Mutating a minibinder against N-acylglucosamine 2-epimerase

The target was N-acylglucosamine 2-epimerase from Bacteroidota.

Target sequence: MKQYLNLYKEELLNNVIPFWEKNSPDKVNGGYFTCLDQFGKVYDTDKFVWLQARQVWMFAMLYDQVKPNTEWLDLAKNGADFLIKHGRDKNGAFYFL

Starting binder sequence: ESFNELADKFNRVFFKIITGEGSDADRRELMRLIRKLYKFMPEDFAKVLEKYDNTTDPEEKEEILKMLILMVFLEQFEREYKEIQRRGNQ

A model of the two together, with the target as the first chain:
Amino acid sequence: MKQYLNLYKEELLNNVIPFWEKNSPDKVNGGYFTCLDQFGKVYDTDKFVWLQARQVWMFAMLYDQVKPNTEWLDLAKNGADFLIKHGRDKNGAFYFL
Amino acid sequence: ESFNELADKFNRVFFKIITGEGSDADRRELMRLIRKLYKFMPEDFAKVLEKYDNTTDPEEKEEILKMLILMVFLEQFEREYKEIQRRGNQ
Repeated sequence: MKQYLNLYKEELLNNVIPFWEKNSPDKVNGGYFTCLDQFGKVYDTDKFVWLQARQVWMFAMLYDQVKPNTEWLDLAKNGADFLIKHGRDKNGAFYFL
Repeated sequence: ESFNELADKFNRVFFKIITGEGSDADRRELMRLIRKLYKFMPEDFAKVLEKYDNTTDPEEKEEILKMLILMVFLEQFEREYKEIQRRGNQ
């Protein structure tokens, strides 16, 4: 399974993942920004539940399947906490403001 | 359908499934979307999908599905990154 991820490894691990890892976390409110310019500057702060879930899953799976980088695990945990805290309505369903 | 249209549907169905609100129909829809997405993916994605189809052990099949999902998300990340860089160069 992990051998198929090696085909993405150089550009993905050296450029793509670091860009999102460094610039996407919302250090004030939790969760992740997805509207970034090429310098990592946020230009729209809207958050969508399915994109938050994607980011959580991806960082968790990167930690579990690609490399045990604890920063990826911490990012996944923080995003999951954000979803639990802010993403559920009173019926337990996920939603976003 | 474009990659972005399929990816949007994929993300919304995936979210529904992981929150426990997904039905068997949603799980089948996720697989339908994976099969449509393969034409946008590297050749190795098709090999992993073939392995999924040929695997009968439920635990092994679930692990292969997790890999397919990860590969779809990584492709989204890469395409979004490249589009951000492309726009910044204009």

The structures and binding effects described here, however plausible, were computed and not measured.

The first round put aspartate in place of the binder's Met67 and glutamate in place of its Tyr81. Compared with the starting design, this binder showed a large loss of predicted affinity. Both positions lay on helix 4. Met67 had rested against the target's Met1 and Leu5, whereas the aspartate made a salt bridge to Lys2 and a hydrogen bond to Tyr4. Tyr81 had covered the target's Asn15, Val16 and Phe19, but glutamate reached only Val16. The new polar contacts apparently could not repay the lost packing, and the starting design remained the current lead.

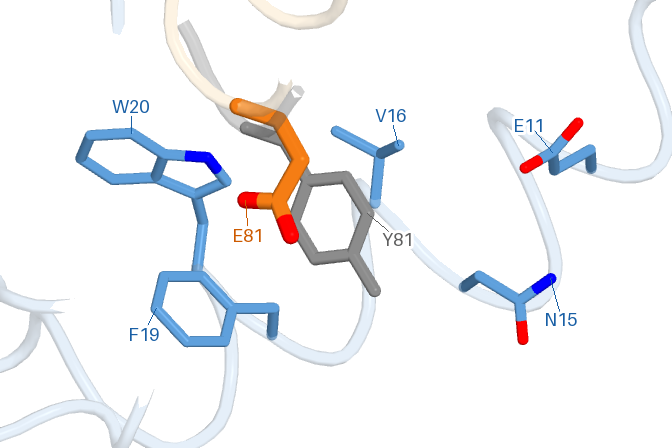
Glutamate in place of Tyr81, with the old side chain gray, the new one orange and target residues, including Asn15, Val16 and Phe19, blue. In every panel, a dashed line is a polar contact in that particular model; only those that persist from model to model count as bonds in the text.

Round two tried leucine in place of Glu21, in a binder loop, and the affinity prediction came back essentially flat. Neither side chain held a lasting contact with the target, which probably explained the indifference. The mutation was not kept.

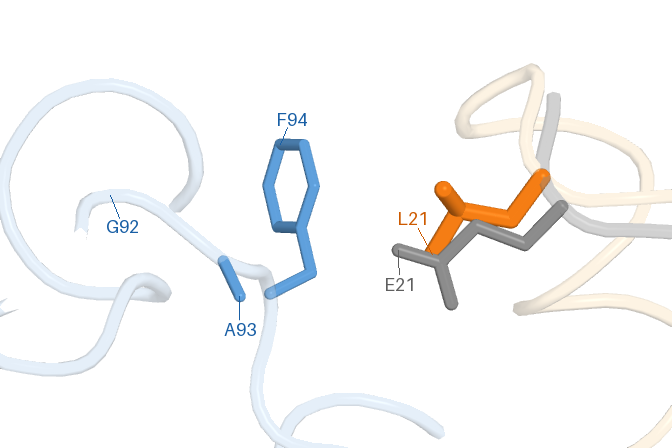
Leucine in place of Glu21, with the target's Gly92, Ala93 and Phe94.

Once tyrosine was introduced in place of Met67 and serine in place of Tyr81, the design became a weaker binder in the prediction. Tyr67 preserved the contacts with the target's Met1 and Leu5. Ser81 hydrogen-bonded to the target's Trp20 but gave up Asn15 and Phe19, and the binder's Phe77 and Glu80 lost interactions with Trp20. Removing the ring at 81 was a plausible cause, though neither mutation was tested alone. Both were dropped.

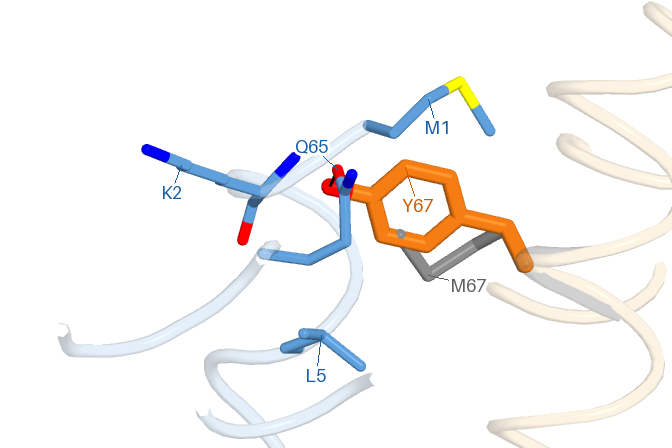
Tyrosine in place of Met67, with the target's Met1, Lys2, Leu5 and Gln65.

In round four, the binder carrying phenylalanine in place of Glu78 showed about the same predicted affinity as the current lead. This helix 4 glutamate had touched the target's Val16 and sat close to the like charge of its Glu11. Phenylalanine removed that repulsion and lay against Glu11, Leu12 and Val16. The exchange looked favorable, so the contacts did not explain the lack of benefit. Glu78 stayed.

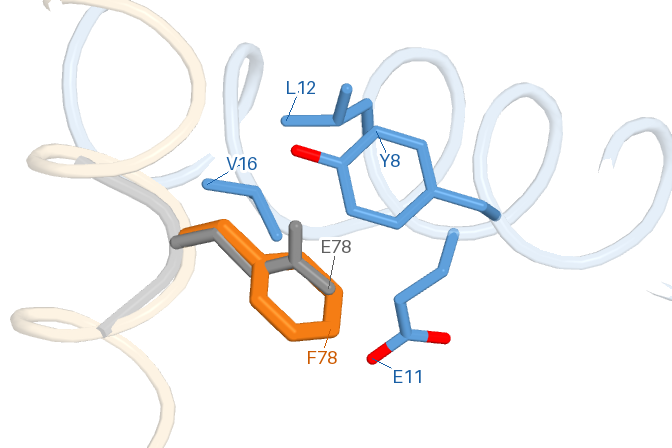
Phenylalanine in place of Glu78, with the target's Tyr8, Glu11, Leu12 and Val16.

Round five combined methionine in place of Phe77 with tyrosine in place of Glu78, and predicted affinity went up. Met77 still nestled against the target's Trp20, Gln55 and Met58, although the Arg54 contact and a backbone hydrogen bond to Trp20 were gone. Tyr78 removed the like charge and spread over the target's Tyr8, Glu11 and Leu12, while the binder's Glu75 gained a hydrogen bond to Tyr8. A flexible side chain beside a polar aromatic may have seated helix 4 better, but their contributions could not be separated. This design became the current lead.

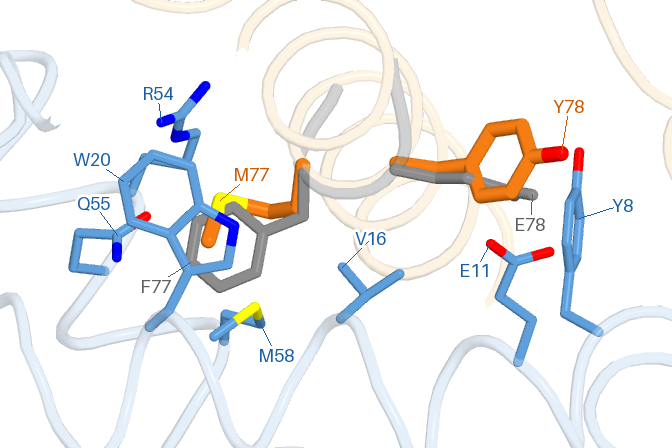
Methionine in place of Phe77 and tyrosine in place of Glu78, with the target's Tyr8, Glu11, Trp20 and Met58.

With proline in place of Phe14 and valine in place of Leu70, the design became a far weaker predicted binder. Phe14, on helix 1, had leaned on the target's Trp57, and proline found no stable partner. On helix 4, the shorter Val70 kept the target's Met58 and Met61 and traded Met1 for Trp57. Proline lacks the amide hydrogen that a helix uses, and the loss of target contacts from the binder's Arg12 and Phe15 was consistent with a disturbed helix 1. The valine may also have contributed, and the pair was discarded.

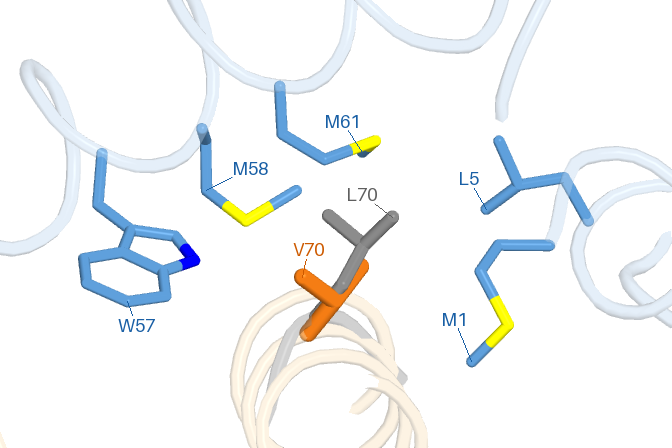
Valine in place of Leu70, with the target's Met1, Trp57, Met58 and Met61.

Round seven put tyrosine in place of Phe15, and the binder gained predicted affinity over the current lead. This helix 1 ring stayed against the target's Val49, Trp50 and Ala53 but left Phe94. The binder's Ile18 took up Phe94 instead and made a backbone-to-backbone hydrogen bond with the target's Tyr95. The added hydroxyl had no evident hydrogen-bond partner on the target, so the benefit may have come from a small shift of the helix. Tyr15 was carried forward.

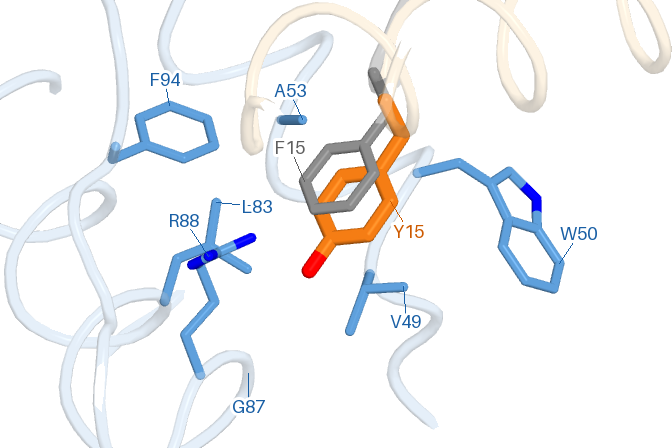
Tyrosine in place of Phe15, with the target's Val49, Trp50, Ala53 and Phe94.

For lysine in place of Arg12, also on helix 1, computed affinity stayed about level. Both long, basic side chains lay against the target's Trp50 and seemed to serve it equally well. The backbone bond from the binder's Ile18 to the target's Tyr95 disappeared at no clear cost, a caution against crediting that bond alone for the previous gain. The current lead was unchanged.

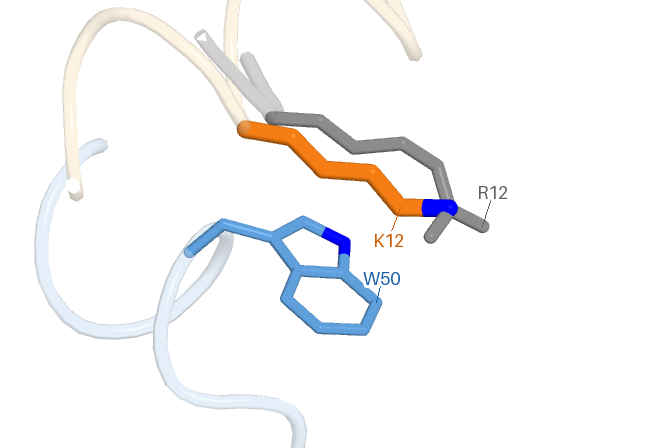
Lysine in place of Arg12, with the target's Trp50.

Once lysine stood in place of Tyr15 and glutamine in place of Thr19, modelled binding became much weaker. Lys15 retained the target's Trp50 but lost Val49 and Ala53, nonpolar residues better suited to a ring than to a charged chain. Thr19, further along helix 1, had only grazed the target's Tyr95, and glutamine made no persistent contact. The binder's Arg12 and Lys66 also came away from the target's Trp50 and Trp57, respectively. The missing ring offered a reasonable but unproven explanation, and neither mutation was kept.

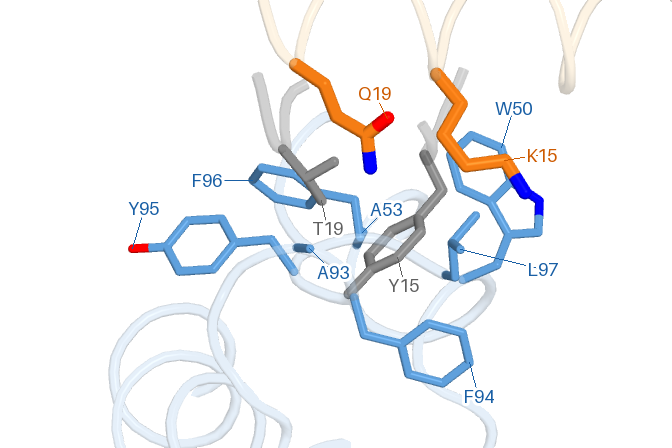
Lysine in place of Tyr15 and glutamine in place of Thr19, with the target's Trp50, Ala53 and Tyr95.

In round ten, the binder with serine in place of Thr19 and proline in place of Glu80 showed a large loss of predicted affinity relative to the current lead. Ser19 had no regular target partner. Pro80 still touched the target's Trp20 but could not reproduce glutamate's salt bridge to Arg54, and it may have strained helix 4. The binder's Ile18 also let go of the target's Phe94 and Tyr95. With both helices affected, either mutation could have been responsible, and both were rejected.

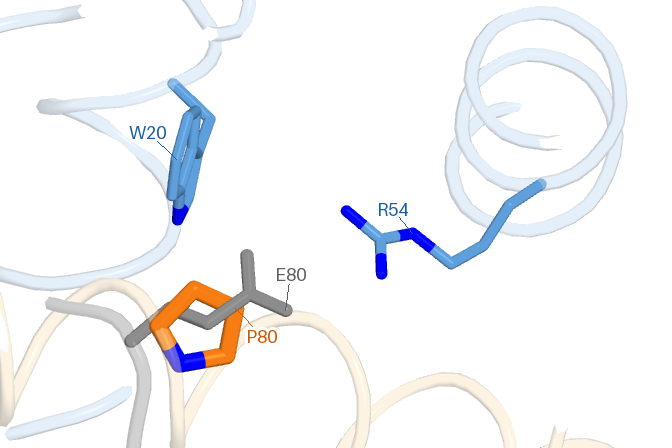
Proline in place of Glu80, with the target's Trp20 and Arg54.

Round eleven paired proline in place of Ile18 with tryptophan in place of Thr19, and the affinity prediction went down. Pro18 lost isoleucine's packing against the target's Phe94 and its backbone bond to Tyr95. The bulky Trp19 reached the target's Leu83 and Arg88, but that apparently did not offset the lost contacts or a proline within helix 1. The current lead stood.

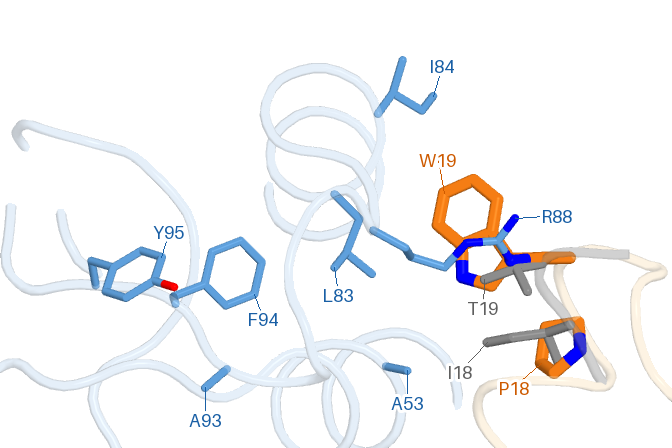
Proline in place of Ile18 and tryptophan in place of Thr19, with the target's Leu83, Arg88, Phe94 and Tyr95.

When lysine in place of Arg12 was combined with tyrosine in place of Lys82, the design became a tighter predicted binder. Lys12 again lay on the target's Trp50. On helix 4, Lys82 had formed a salt bridge with the target's Glu11, whereas tyrosine both hydrogen-bonded to that residue and rested against it. The binder's Met77 also gained a backbone bond to the target's Trp20, while Glu43 picked up the target's Leu5 and Ile84 its Leu36. Because Lys12 alone had been neutral in the same background, Tyr82 probably supplied the gain. Both mutations entered the current lead.

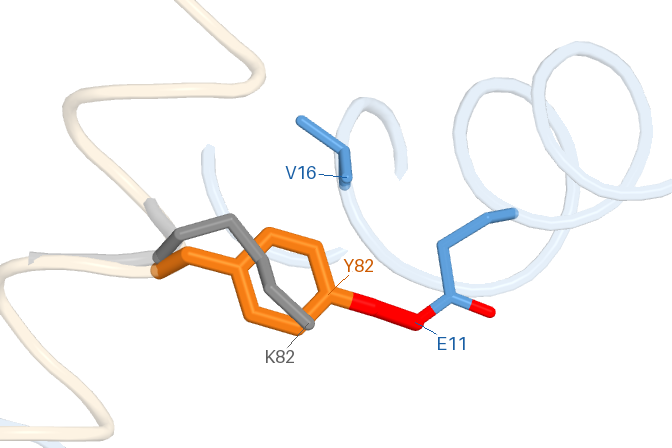
Tyrosine in place of Lys82, with the target's Glu11 and Val16.

Against that lead, a binder carrying glycine in place of Met67 and lysine in place of Tyr81 showed a steep loss of computed affinity. Met67 had by then settled against the target's Gln65, and glycine left that contact empty. Lys81 reached the same target residues as tyrosine, Asn15, Val16 and Phe19, so its partners alone did not explain the drop. Glycine may have loosened helix 4, and a charged chain may have covered this largely nonpolar patch less well than a ring. Neither was retained.

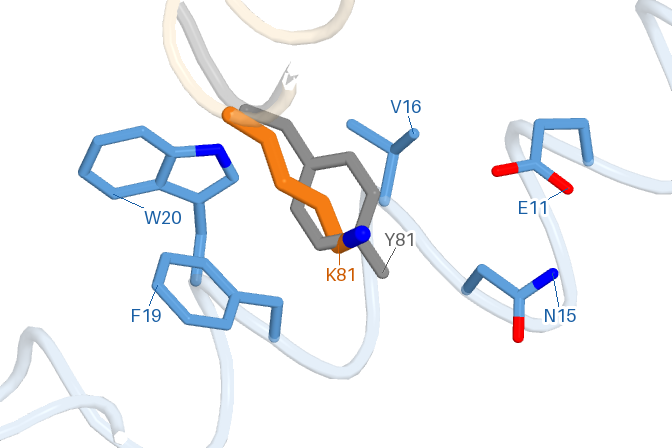
Lysine in place of Tyr81, with the target's Asn15, Val16 and Phe19.

Round fourteen tested glutamate in place of Gln76, on helix 4, and predicted affinity fell. Glutamine's hydrogen bond to the target's Arg54 became a salt bridge, but the binder's Glu80 already paired with that arginine, and a second carboxylate may have cost more in desolvation and repulsion than it returned. On helix 3, the binder's Glu43 and Asp44 also lost their contacts with the target's Leu5 and Lys9. Gln76 stayed.

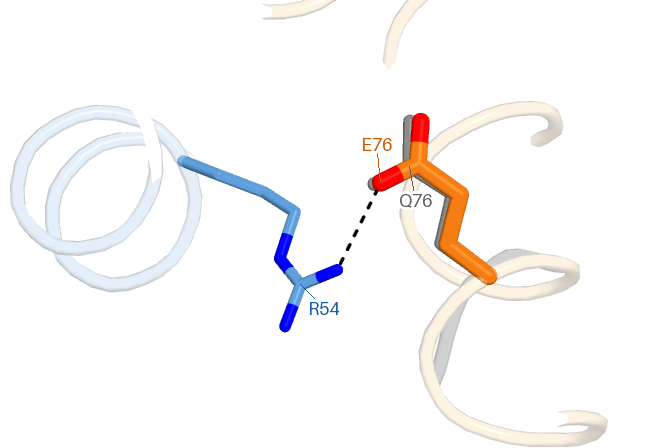
Glutamate in place of Gln76, with the target's Arg54.

With lysine in place of Glu21 and arginine in place of Glu80, the design was predicted to bind neither appreciably tighter nor weaker. In the current lead, Glu21 had come to form a salt bridge with the target's Lys90, and Glu80 had one with its Arg54. Both were lost. Lys21 found no firm partner, while Arg80 remained on the target's Trp20 and hydrogen-bonded to its Tyr43. Either the bridges were worth little or new contacts compensated for them. The pair was not adopted.

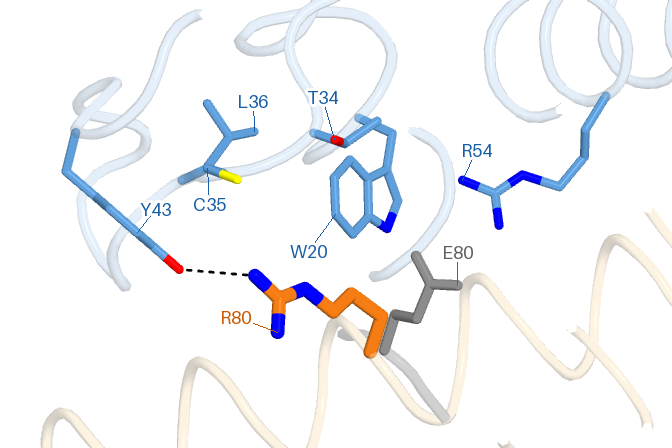
Arginine in place of Glu80, with the target's Trp20, Tyr43 and Arg54.

Round sixteen restored phenylalanine in place of Tyr15 and glutamate in place of Tyr78, and the binder lost predicted affinity compared with the current lead. Phe15 kept the target's Val49, Trp50 and Ala53, but Glu78 touched only its Val16, abandoning Tyr8, Glu11 and Leu12. The binder's Pro42, Glu43 and Asp44 lost target contacts too. The result agreed with the earlier gains without showing which reversal mattered more, and both tyrosines stayed.

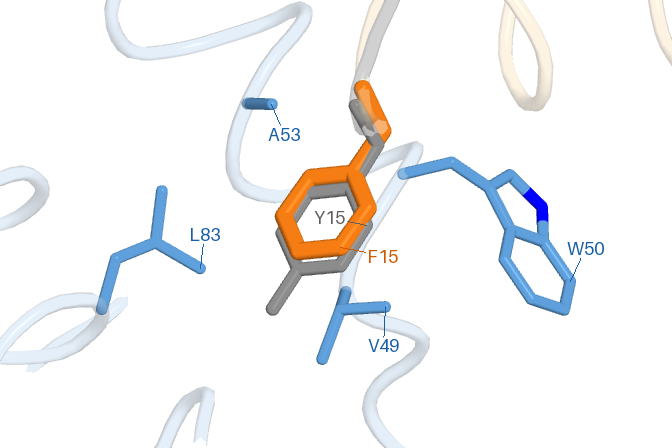
Phenylalanine in place of Tyr15, with the target's Val49, Trp50, Ala53 and Leu83.

The best design was the one from round twelve, which differed from the start by Lys12, Tyr15, Met77, Tyr78 and Tyr82. It was predicted to bind far better than the starting design, and its interface was modelled with confidence.

Final binder sequence: ESFNELADKFNKVFYKIITGEGSDADRRELMRLIRKLYKFMPEDFAKVLEKYDNTTDPEEKEEILKMLILMVFLEQMYREYYEIQRRGNQ

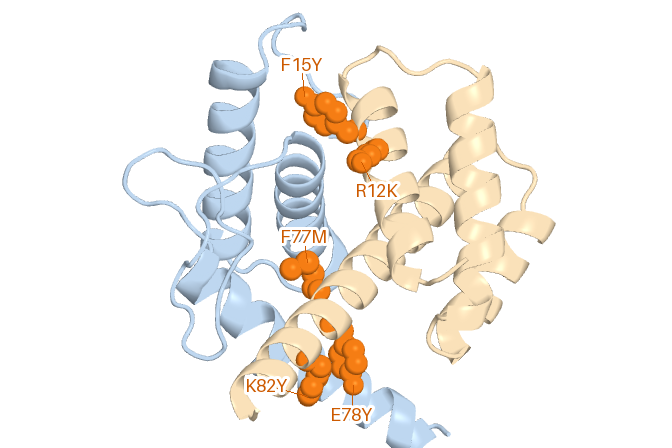
The final complex, with the target pale blue, the binder pale orange and the side chains that differ from the start as orange spheres.

The predictions favored a binder that covered this target with large nonpolar and aromatic side chains from two helices. On helix 1, that meant Phe14 against the target's Trp57, tyrosine at 15 against its Val49, Trp50 and Ala53, and Ile18 against its Phe94 to Phe96, with either lysine or arginine at 12. On helix 4, Leu70, Phe73, Leu74, Met77 and Ile84 formed a nonpolar face over the target's Trp20, Trp57, Met58 and their neighbors. Tyrosines at 78, 81 and 82 suited the target's stretch from Tyr8 to Phe19, and neutral glutamine at 76 was preferred to glutamate beside its Arg54.

The predictions disfavored designs with proline or glycine in these helices, a small or charged residue at 81, or lysine at 15, although all of those came in paired mutations. Salt bridges were a poor guide, since one was added with a loss of predicted affinity and others were removed without harm. The favored designs instead kept the nonpolar face intact and added tyrosines around it.